# Side-chain requirements for a minibinder against the y4rC recombinase domain

A single tryptophan sits among the helices, strands and loops of this binding site on the tyrosine recombinase domain of y4rC, a putative integrase/recombinase from Sinorhizobium fredii.

Target sequence: TLVNFLTRPEVDALLAAPDRSTWSGRRDHAFLLVAVQTGLRLSEITGLKRDDLFFGTGAHLRVIGKGRKERCTPFAKSTTAVLRNWLKEPQRGDQGILFPSARGERLSVHGVQYMLNKHRQIASAMSPSLEGKRVTVHRLRHTMAMDLLQAGVDRAVIALWLGHESVETTQIYLEATLAMKEAALA

Starting minibinder, 93 residues: MSPKLFRLAKKLKRSLKRVIRQFKASAQDKPNRQKAIAKLQKATAKFLRSAEKEGVKDKDLVDRIAVFFIAGAVMVLVTGDDFVFLDFDGDDD

Modelled complex:
Amino acid sequence: TLVNFLTRPEVDALLAAPDRSTWSGRRDHAFLLVAVQTGLRLSEITGLKRDDLFFGTGAHLRVIGKGRKERCTPFAKSTTAVLRNWLKEPQRGDQGILFPSARGERLSVHGVQYMLNKHRQIASAMSPSLEGKRVTVHRLRHTMAMDLLQAGVDRAVIALWLGHESVETTQIYLEATLAMKEAALA
Amino acid sequence: MSPKLFRLAKKLKRSLKRVIRQFKASAQDKPNRQKAIAKLQKATAKFLRSAEKEGVKDKDLVDRIAVFFIAGAVMVLVTGDDFVFLDFDGDDD
């Protein structure tokens, strides 16, 4: 239950943990910001290319998800600034990986878990409840889903946003809308 | 994008921006945020229903527009940050 999710203070502490005076800290900060804001799966984040970022009006990430379905995930103005600055860093490797290893390669599952645990340990000084929690991209995604649910976002909209399971979007949203109308009349 | 879909998407964008403006002009507390999110969801449902009623054929594009706009609008309300909506006609004020 609550053990599987992070609180807002814990997320904020995690986002503040990377040492942005270093290349790896700047990468990790941008990585975490995308993970928290978009709820992307681990494979989606590690596979992002620099060419998947679109700025200007309607700033977003192009994501190829399960079943090769493409979706566009928006990101906020402040995230745009962070990502633009990150893109000023020299590209590492020739594959255009957005968040590469020091050698320019796609981050491995173990590499991401190492990164997240490192920053969890640092963040626990600011938010001690993090000391006993395991932080993964999966948990950040579920944390974002829980935050949306608690804010009043319908489960159908959350599913659409996260690219969770391939279902008929129109029918799901219409069903949720009808339920809301019926609840309001009751 | 078909002319029908373009018109409907502009209506949706306008509705979502109005809800955001109203929320920012009010006390930005939890009850008002929940009310604003409900309004965003109602506007999105109307867009989807109208697209179906008017026979818009590209259902995948309809879904992508709906998801993109509602996600951006919710992000503004939840984070207090800002989001620049996709501009279809170069005028988004």

All structures and binding effects were computed rather than measured, with a model scoring each interface.

At the start, binder helix 3 placed Ala71, Val74 and Met75 against that tryptophan, target Trp161, and Phe68 against the neighbouring strands. Helix 2 met the target's Ala151–Asp154 segment, while the binder's C-terminal loop ran past target Thr57, Gly58 and Ala76–Ser78. Each variant was made from, and compared with, the best design so far, called the reference. Mutations always came in groups, so individual explanations are inferences.

## Phe83→Ala/Val84→Ser/Phe85→Thr

This loop variant was inferior by the score. Ala83 gave up the phenyl ring's contact with target Pro74. Ser84 hydrogen-bonded to target Lys77 but lost valine's packing against Thr57 and backbone bond to Gly58, while Thr85 remained peripheral. The smaller, more polar loop probably sat less securely.

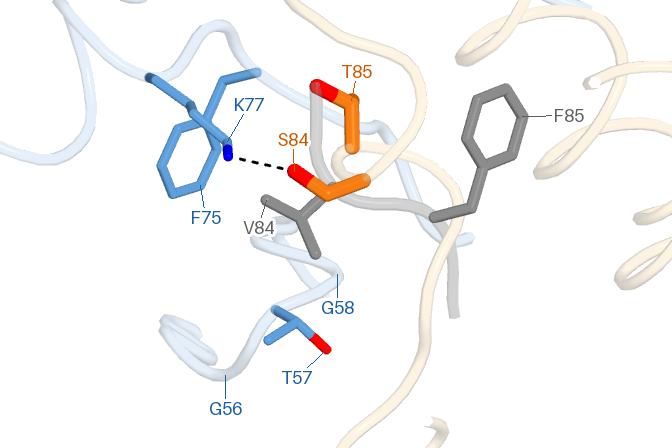
Val84→Ser/Phe85→Thr near target Thr57, Gly58 and Lys77, with old side chains gray, new ones orange and target residues blue. In every panel, a dashed line is a polar contact in that particular model; the text goes by what most predictions agree on, which may be fewer bonds.

## Ala71→Met/Asp81→Thr/Asp82→Gln

These mutations were predicted to destabilize the complex. Met71 added target Thr73 to its contacts with Pro74 and Trp161, but the binder shifted. Thr81 lost both of aspartate's hydrogen bonds to target Ser78, and Gln82 kept only the backbone bond to target Lys77. The loop's losses may have outweighed the extra packing.

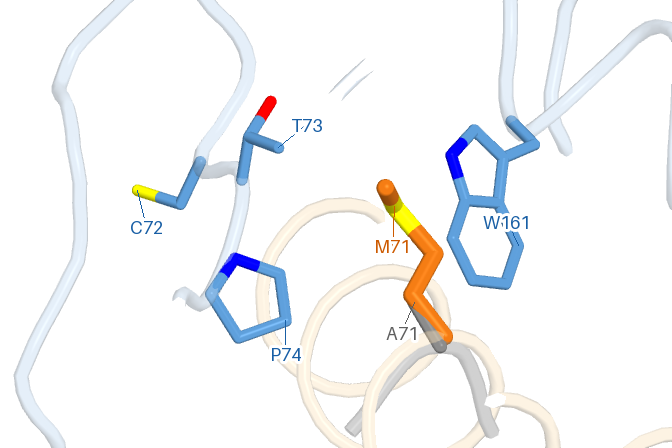
Ala71→Met beside target Thr73, Pro74 and Trp161.

## Asp63→Thr/Phe68→Ile

The score placed this pair below the reference. Thr63 lost the hydrogen bond to target Thr170 and found no replacement. Ile68 still touched target His60 and Cys72, but no longer Gly58 or Pro74. The binder also moved, drawing its Val74 away from target Trp161.

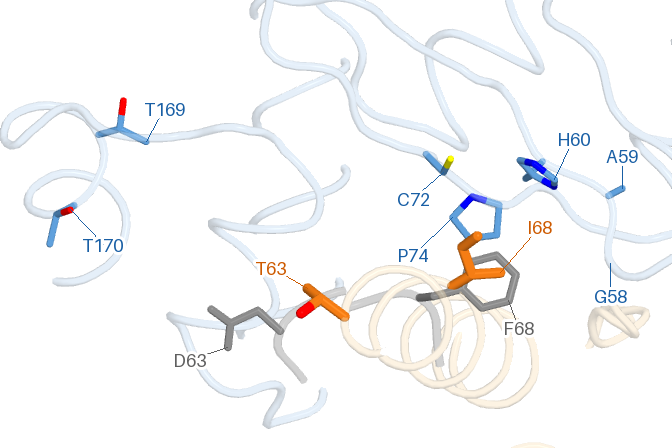
Asp63→Thr/Phe68→Ile with target His60, Cys72, Pro74 and Thr170.

## Gln41→Lys/Phe68→Val/Val84→Asp

A less stable complex was predicted for this variant. Gln41 had hydrogen-bonded to the target backbone at Gly152 and Asp154 and lain against Val153, Asp154 and Val157. Lysine, which cannot accept hydrogen bonds as an amide does, retained only the Gly152 bond. Val68 kept target Cys72 and Pro74, while Asp84 exchanged its backbone bond to target Gly58 for a salt bridge with Lys77.

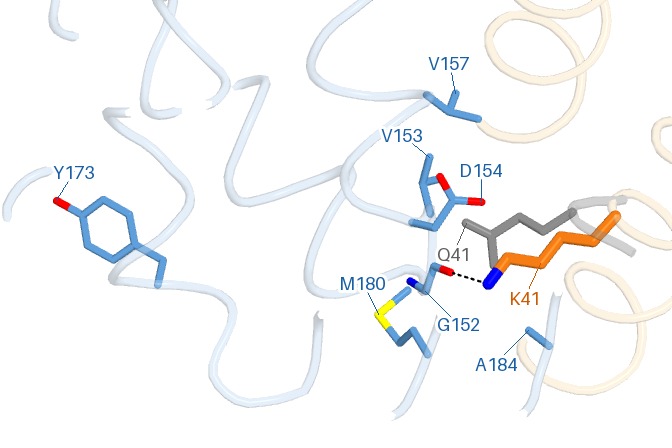
Gln41→Lys beside target Gly152, Val153, Asp154 and Val157.

## Lys30→Thr/Ala71→Leu/Val84→Asp

This combination was level with the reference by the score and was not retained. Thr30 stayed marginal, and Leu71 touched target Pro74 and Trp161, as alanine had. Asp84 formed a salt bridge with target Lys77 while preserving the Gly58 backbone bond. Lost packing at binder Ile37 and Gln41 may have offset that gain.

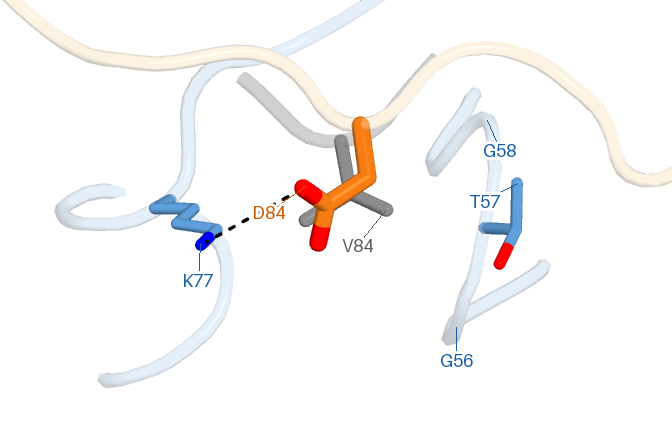
Val84→Asp with target Thr57, Gly58 and Lys77.

## Gln41→Lys/Asp82→Pro/Val84→Asp

The variant was inferior by the score. In a shifted pose, Lys41 formed a salt bridge with target Asp154 but lost both of glutamine's bonds to the target backbone. Pro82, which has no backbone NH, lost the main-chain bond to target Lys77, and Asp84 only grazed the surface. One new charge pair apparently could not replace these hydrogen bonds.

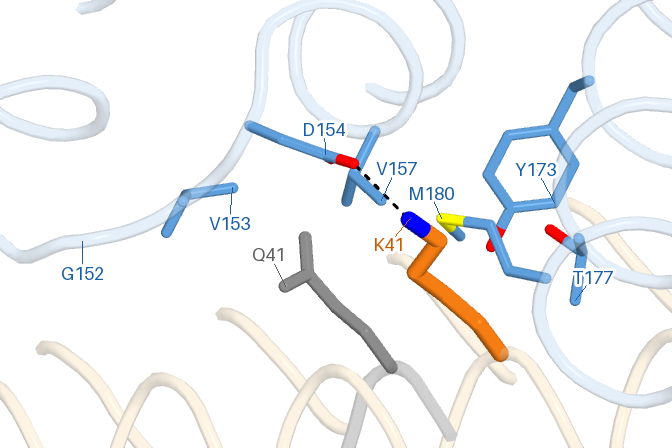
Gln41→Lys near target Asp154, Val157 and Tyr173.

## Arg7→Lys/Ile70→Phe/Asp81→Glu

Together, these mutations were predicted to destabilize the complex. Position 7 stayed outside the interface, and Phe70 reached only target Val157, as isoleucine had. The longer Glu81 still hydrogen-bonded to target Ser78, though no longer to its backbone. Binder Ile37 also came away from target Ala151 and Val153.

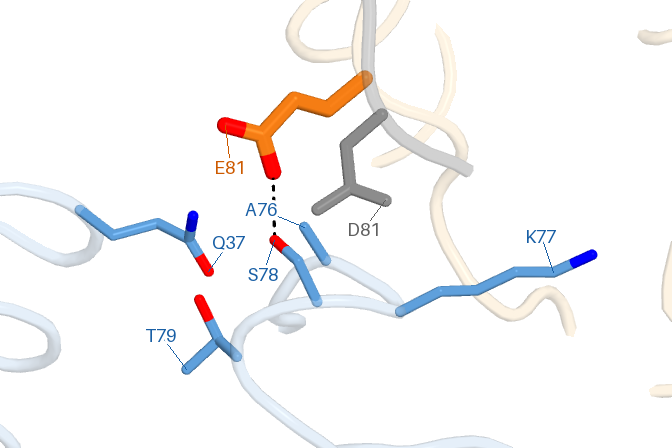
Asp81→Glu beside target Ala76 and Ser78.

## Ala45→Leu/Glu52→Leu/Asp63→Asn

By the score, the reference remained superior. Two previously unengaged positions made contact, Leu45 with the target's Gln171–Leu178 helix and Leu52 with target Glu168. Asn63 traded the bond to target Thr170 for contact with Leu160. Binder Phe68 and Met75 both left target Pro74, so coverage at the edge may have cost packing at the centre.

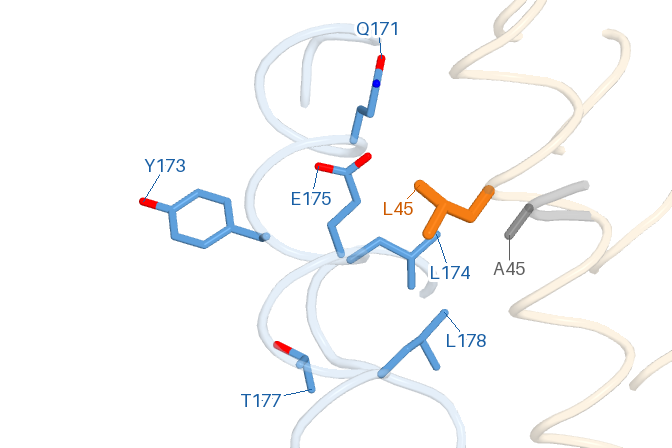
Ala45→Leu with target Gln171, Leu174, Glu175 and Leu178.

## Ala45→Ser/Asp81→Glu

Destabilization was predicted for this pair. Unlike alanine, Ser45 hydrogen-bonded to the target backbone at Leu174 and Glu175, while Glu81 again lost the bond to the backbone of target Ser78. The binder shifted and its Phe68 left target Cys72. Serine's new bonds may have done little more than replace bonds to water.

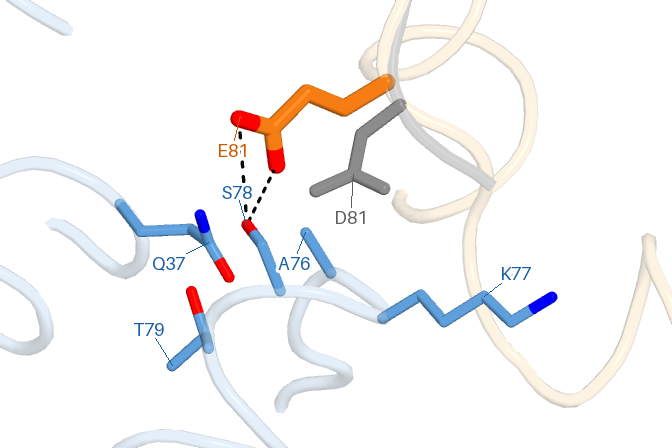
Asp81→Glu near target Ala76, Lys77 and Ser78.

## Thr44→Val/Asp63→Ser/Asp82→Trp

This set proved inferior by the score. Position 44 remained unengaged, and the short Ser63 lost the bond to target Thr170. Trp82 merely reproduced aspartate's contacts with target Lys77, so its large ring gained no new partner. As the binder moved, its Met75 left target Pro74.

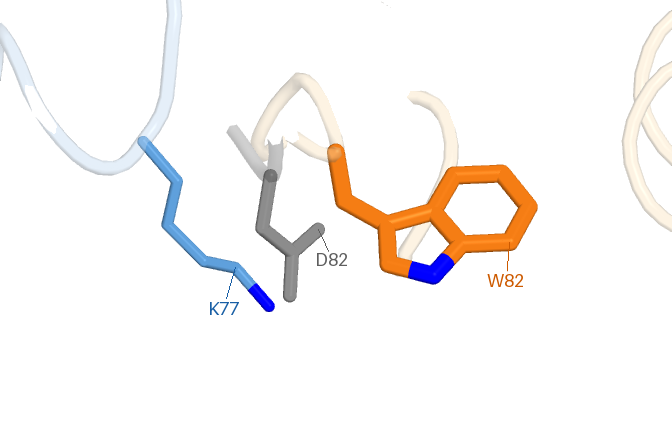
Asp82→Trp beside target Lys77.

## Gly72→Asn/Val78→Trp/Asp82→Tyr

These mutations were predicted to destabilize the complex severely. The binder could not be placed reliably, leaving no new contacts to interpret. Gly72 had lain just beside target Pro74, and Val78 beside target Ala151, so larger residues may have crowded helix 3 off the surface. Replacing Asp82, the partner of target Lys77, could also have contributed.

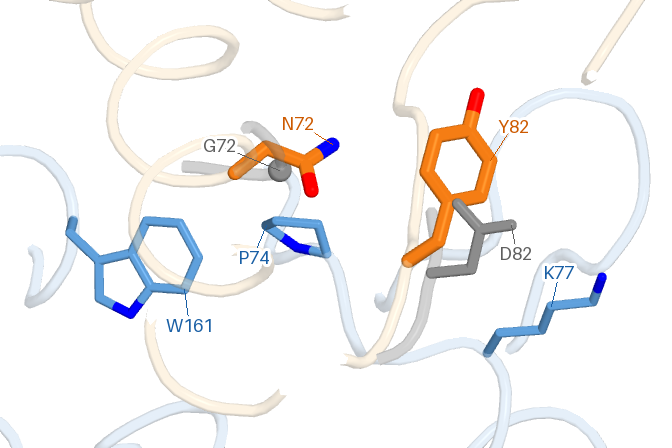
Gly72→Asn/Asp82→Tyr with target Pro74, Lys77 and Trp161.

## Asp63→Asn/Phe68→Val/Asp81→Glu

This variant was superior by the score and became the reference. Asn63 left target Thr170 to rest against Val167 and bond to its backbone. Val68 kept target Gly58, His60 and Cys72 but released Pro74, and Glu81 held target Ala76 and Ser78. The binder shifted, bringing its Lys30 and Arg33 onto target Gly152 and Ala151, respectively.

Each of these mutations had already appeared in an inferior variant. The benefit therefore probably arose from the combination and its altered pose.

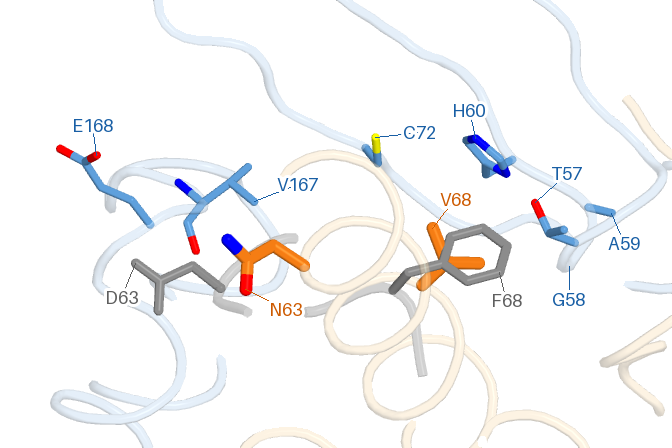
Asp63→Asn/Phe68→Val with target Gly58, His60, Cys72 and Val167.

## Lys30→Ile/Ile70→Phe

The pair was predicted to stabilize the complex and was carried forward. Ile30 covered target Ala151 as well as Gly152. Where Ile70 had only brushed target Leu174, the phenyl ring spanned Val157 and Leu174. Phe70 had reached only the former in an earlier, inferior variant, which suggests that the new pose gave it more nonpolar surface to cover.

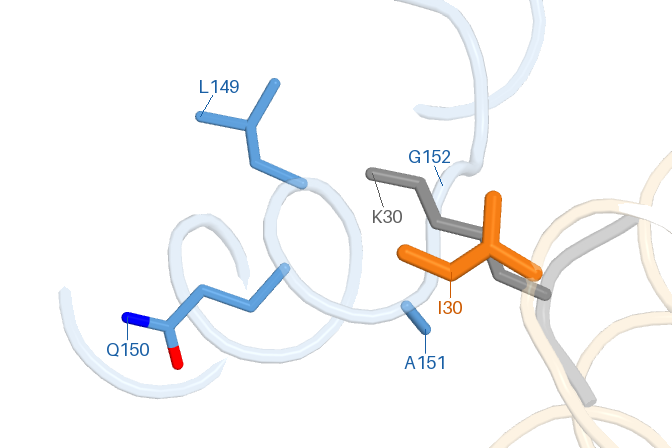
Lys30→Ile beside target Ala151 and Gly152.

## Leu48→Lys/Phe70→Met

The score was essentially unchanged, and the reference stood. Lys48 lost leucine's contacts with target Gln171 and Glu175, and Met70 lost those of the ring with target Val157 and Leu174. Binder Met75 regained target Pro74, but the contacts did not fully explain why the losses were tolerated.

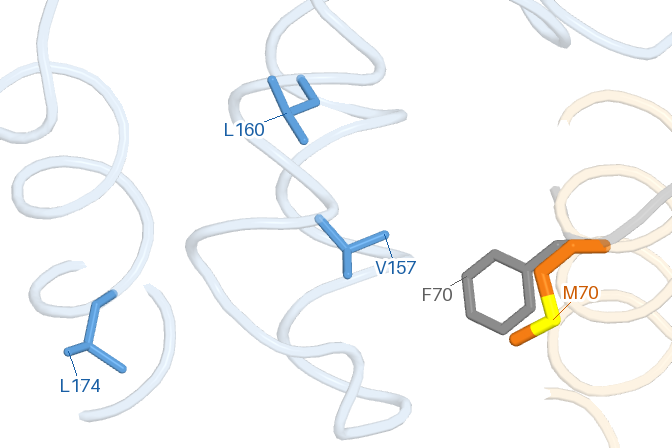
Phe70→Met near target Val157, Leu160 and Leu174.

## Ala71→Leu/Phe85→Trp/Leu86→Gly

A more stable complex was predicted, and all three mutations were kept. Ala71 had touched only target Pro74, whereas leucine also reached Leu160 and Trp161. Trp85 preserved the backbone bond to target Gly58, and Gly86 remained peripheral. Filling the hydrophobic space beside target Trp161 was a plausible cause, although Leu71 had added no partners in an earlier, neutral variant. Binder Gln41 also gained hydrogen bonds to target Leu174 and Thr177.

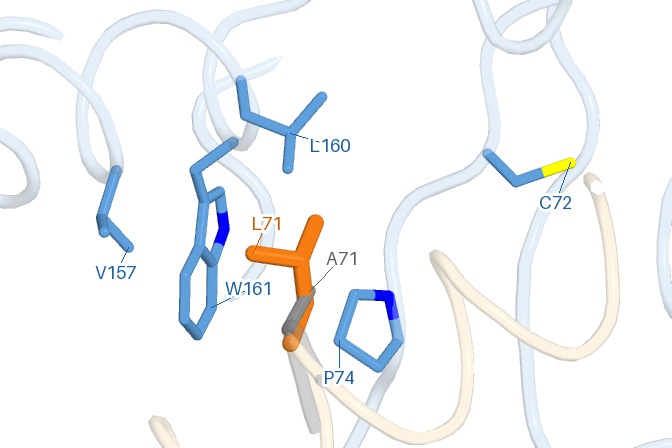
Ala71→Leu among target Pro74, Leu160 and Trp161.

## Ala45→Lys/Leu48→His/Phe83→Asn

This variant scored about the same as the reference and was not adopted. Lys45 reached target Leu178, and His48 kept leucine's contact with target Gln171. Asn83 exchanged the ring's packing against target Gly58, Ala59 and Pro74 for a backbone bond to Lys77. Gains and losses apparently balanced.

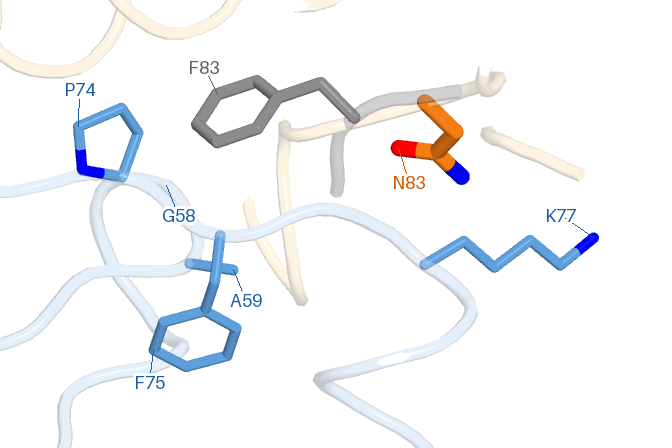
Phe83→Asn with target Gly58, Ala59, Pro74 and Lys77.

## The resulting design and the target's preferences

The best design carried Lys30→Ile/Asp63→Asn/Phe68→Val/Ile70→Phe/Ala71→Leu/Asp81→Glu/Phe85→Trp/Leu86→Gly. It was far superior to the start by the score, and its interface was predicted with confidence.

Final sequence: MSPKLFRLAKKLKRSLKRVIRQFKASAQDIPNRQKAIAKLQKATAKFLRSAEKEGVKDKDLVNRIAVVFFLGAVMVLVTGEDFVWGDFDGDDD

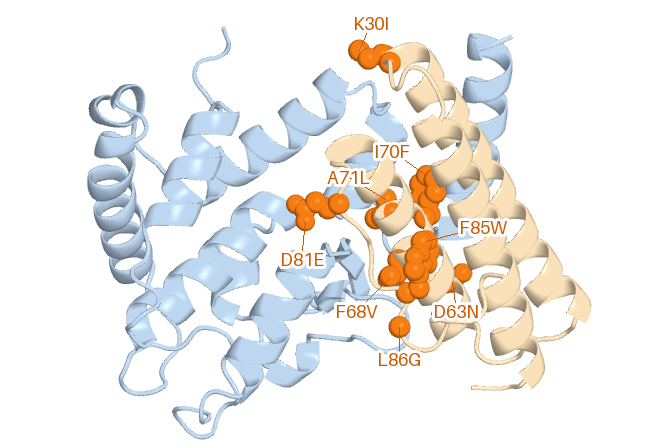
The final complex, with the target pale blue, the binder pale orange and side chains that differ from the start as orange spheres.

The predictions favored a hydrophobic face on binder helix 3, with Val67, Phe70, Leu71, Val74 and Met75 covering the patch around target Pro74, Val157, Leu160 and Trp161. Larger side chains at 70 and 71 appeared in superior variants only once a neutral Asn63, compact Val68 and acidic Glu81 were in place, and methionine was tolerated at 70.

On helix 2, the favored arrangement set nonpolar Ile30 and Ile37 against target Ala151–Val153, with the Gln41 amide bonding to target Leu174, Thr177 and Lys181. Binder Arg49 and Arg64 complemented target Glu175 and Glu70. The binder loop relied largely on its backbone, pairing positions 82, 84, 85 and 87 with target Lys77, Ala59, Gly58 and Gly56.

Although no mutation was tested alone, the predictions disfavored every variant with lysine at 41, serine or threonine at 63, or a replacement for Asp82, most severely the one that also enlarged positions 72 and 78. They favored fuller packing around target Trp161 with the loop's backbone bonds intact.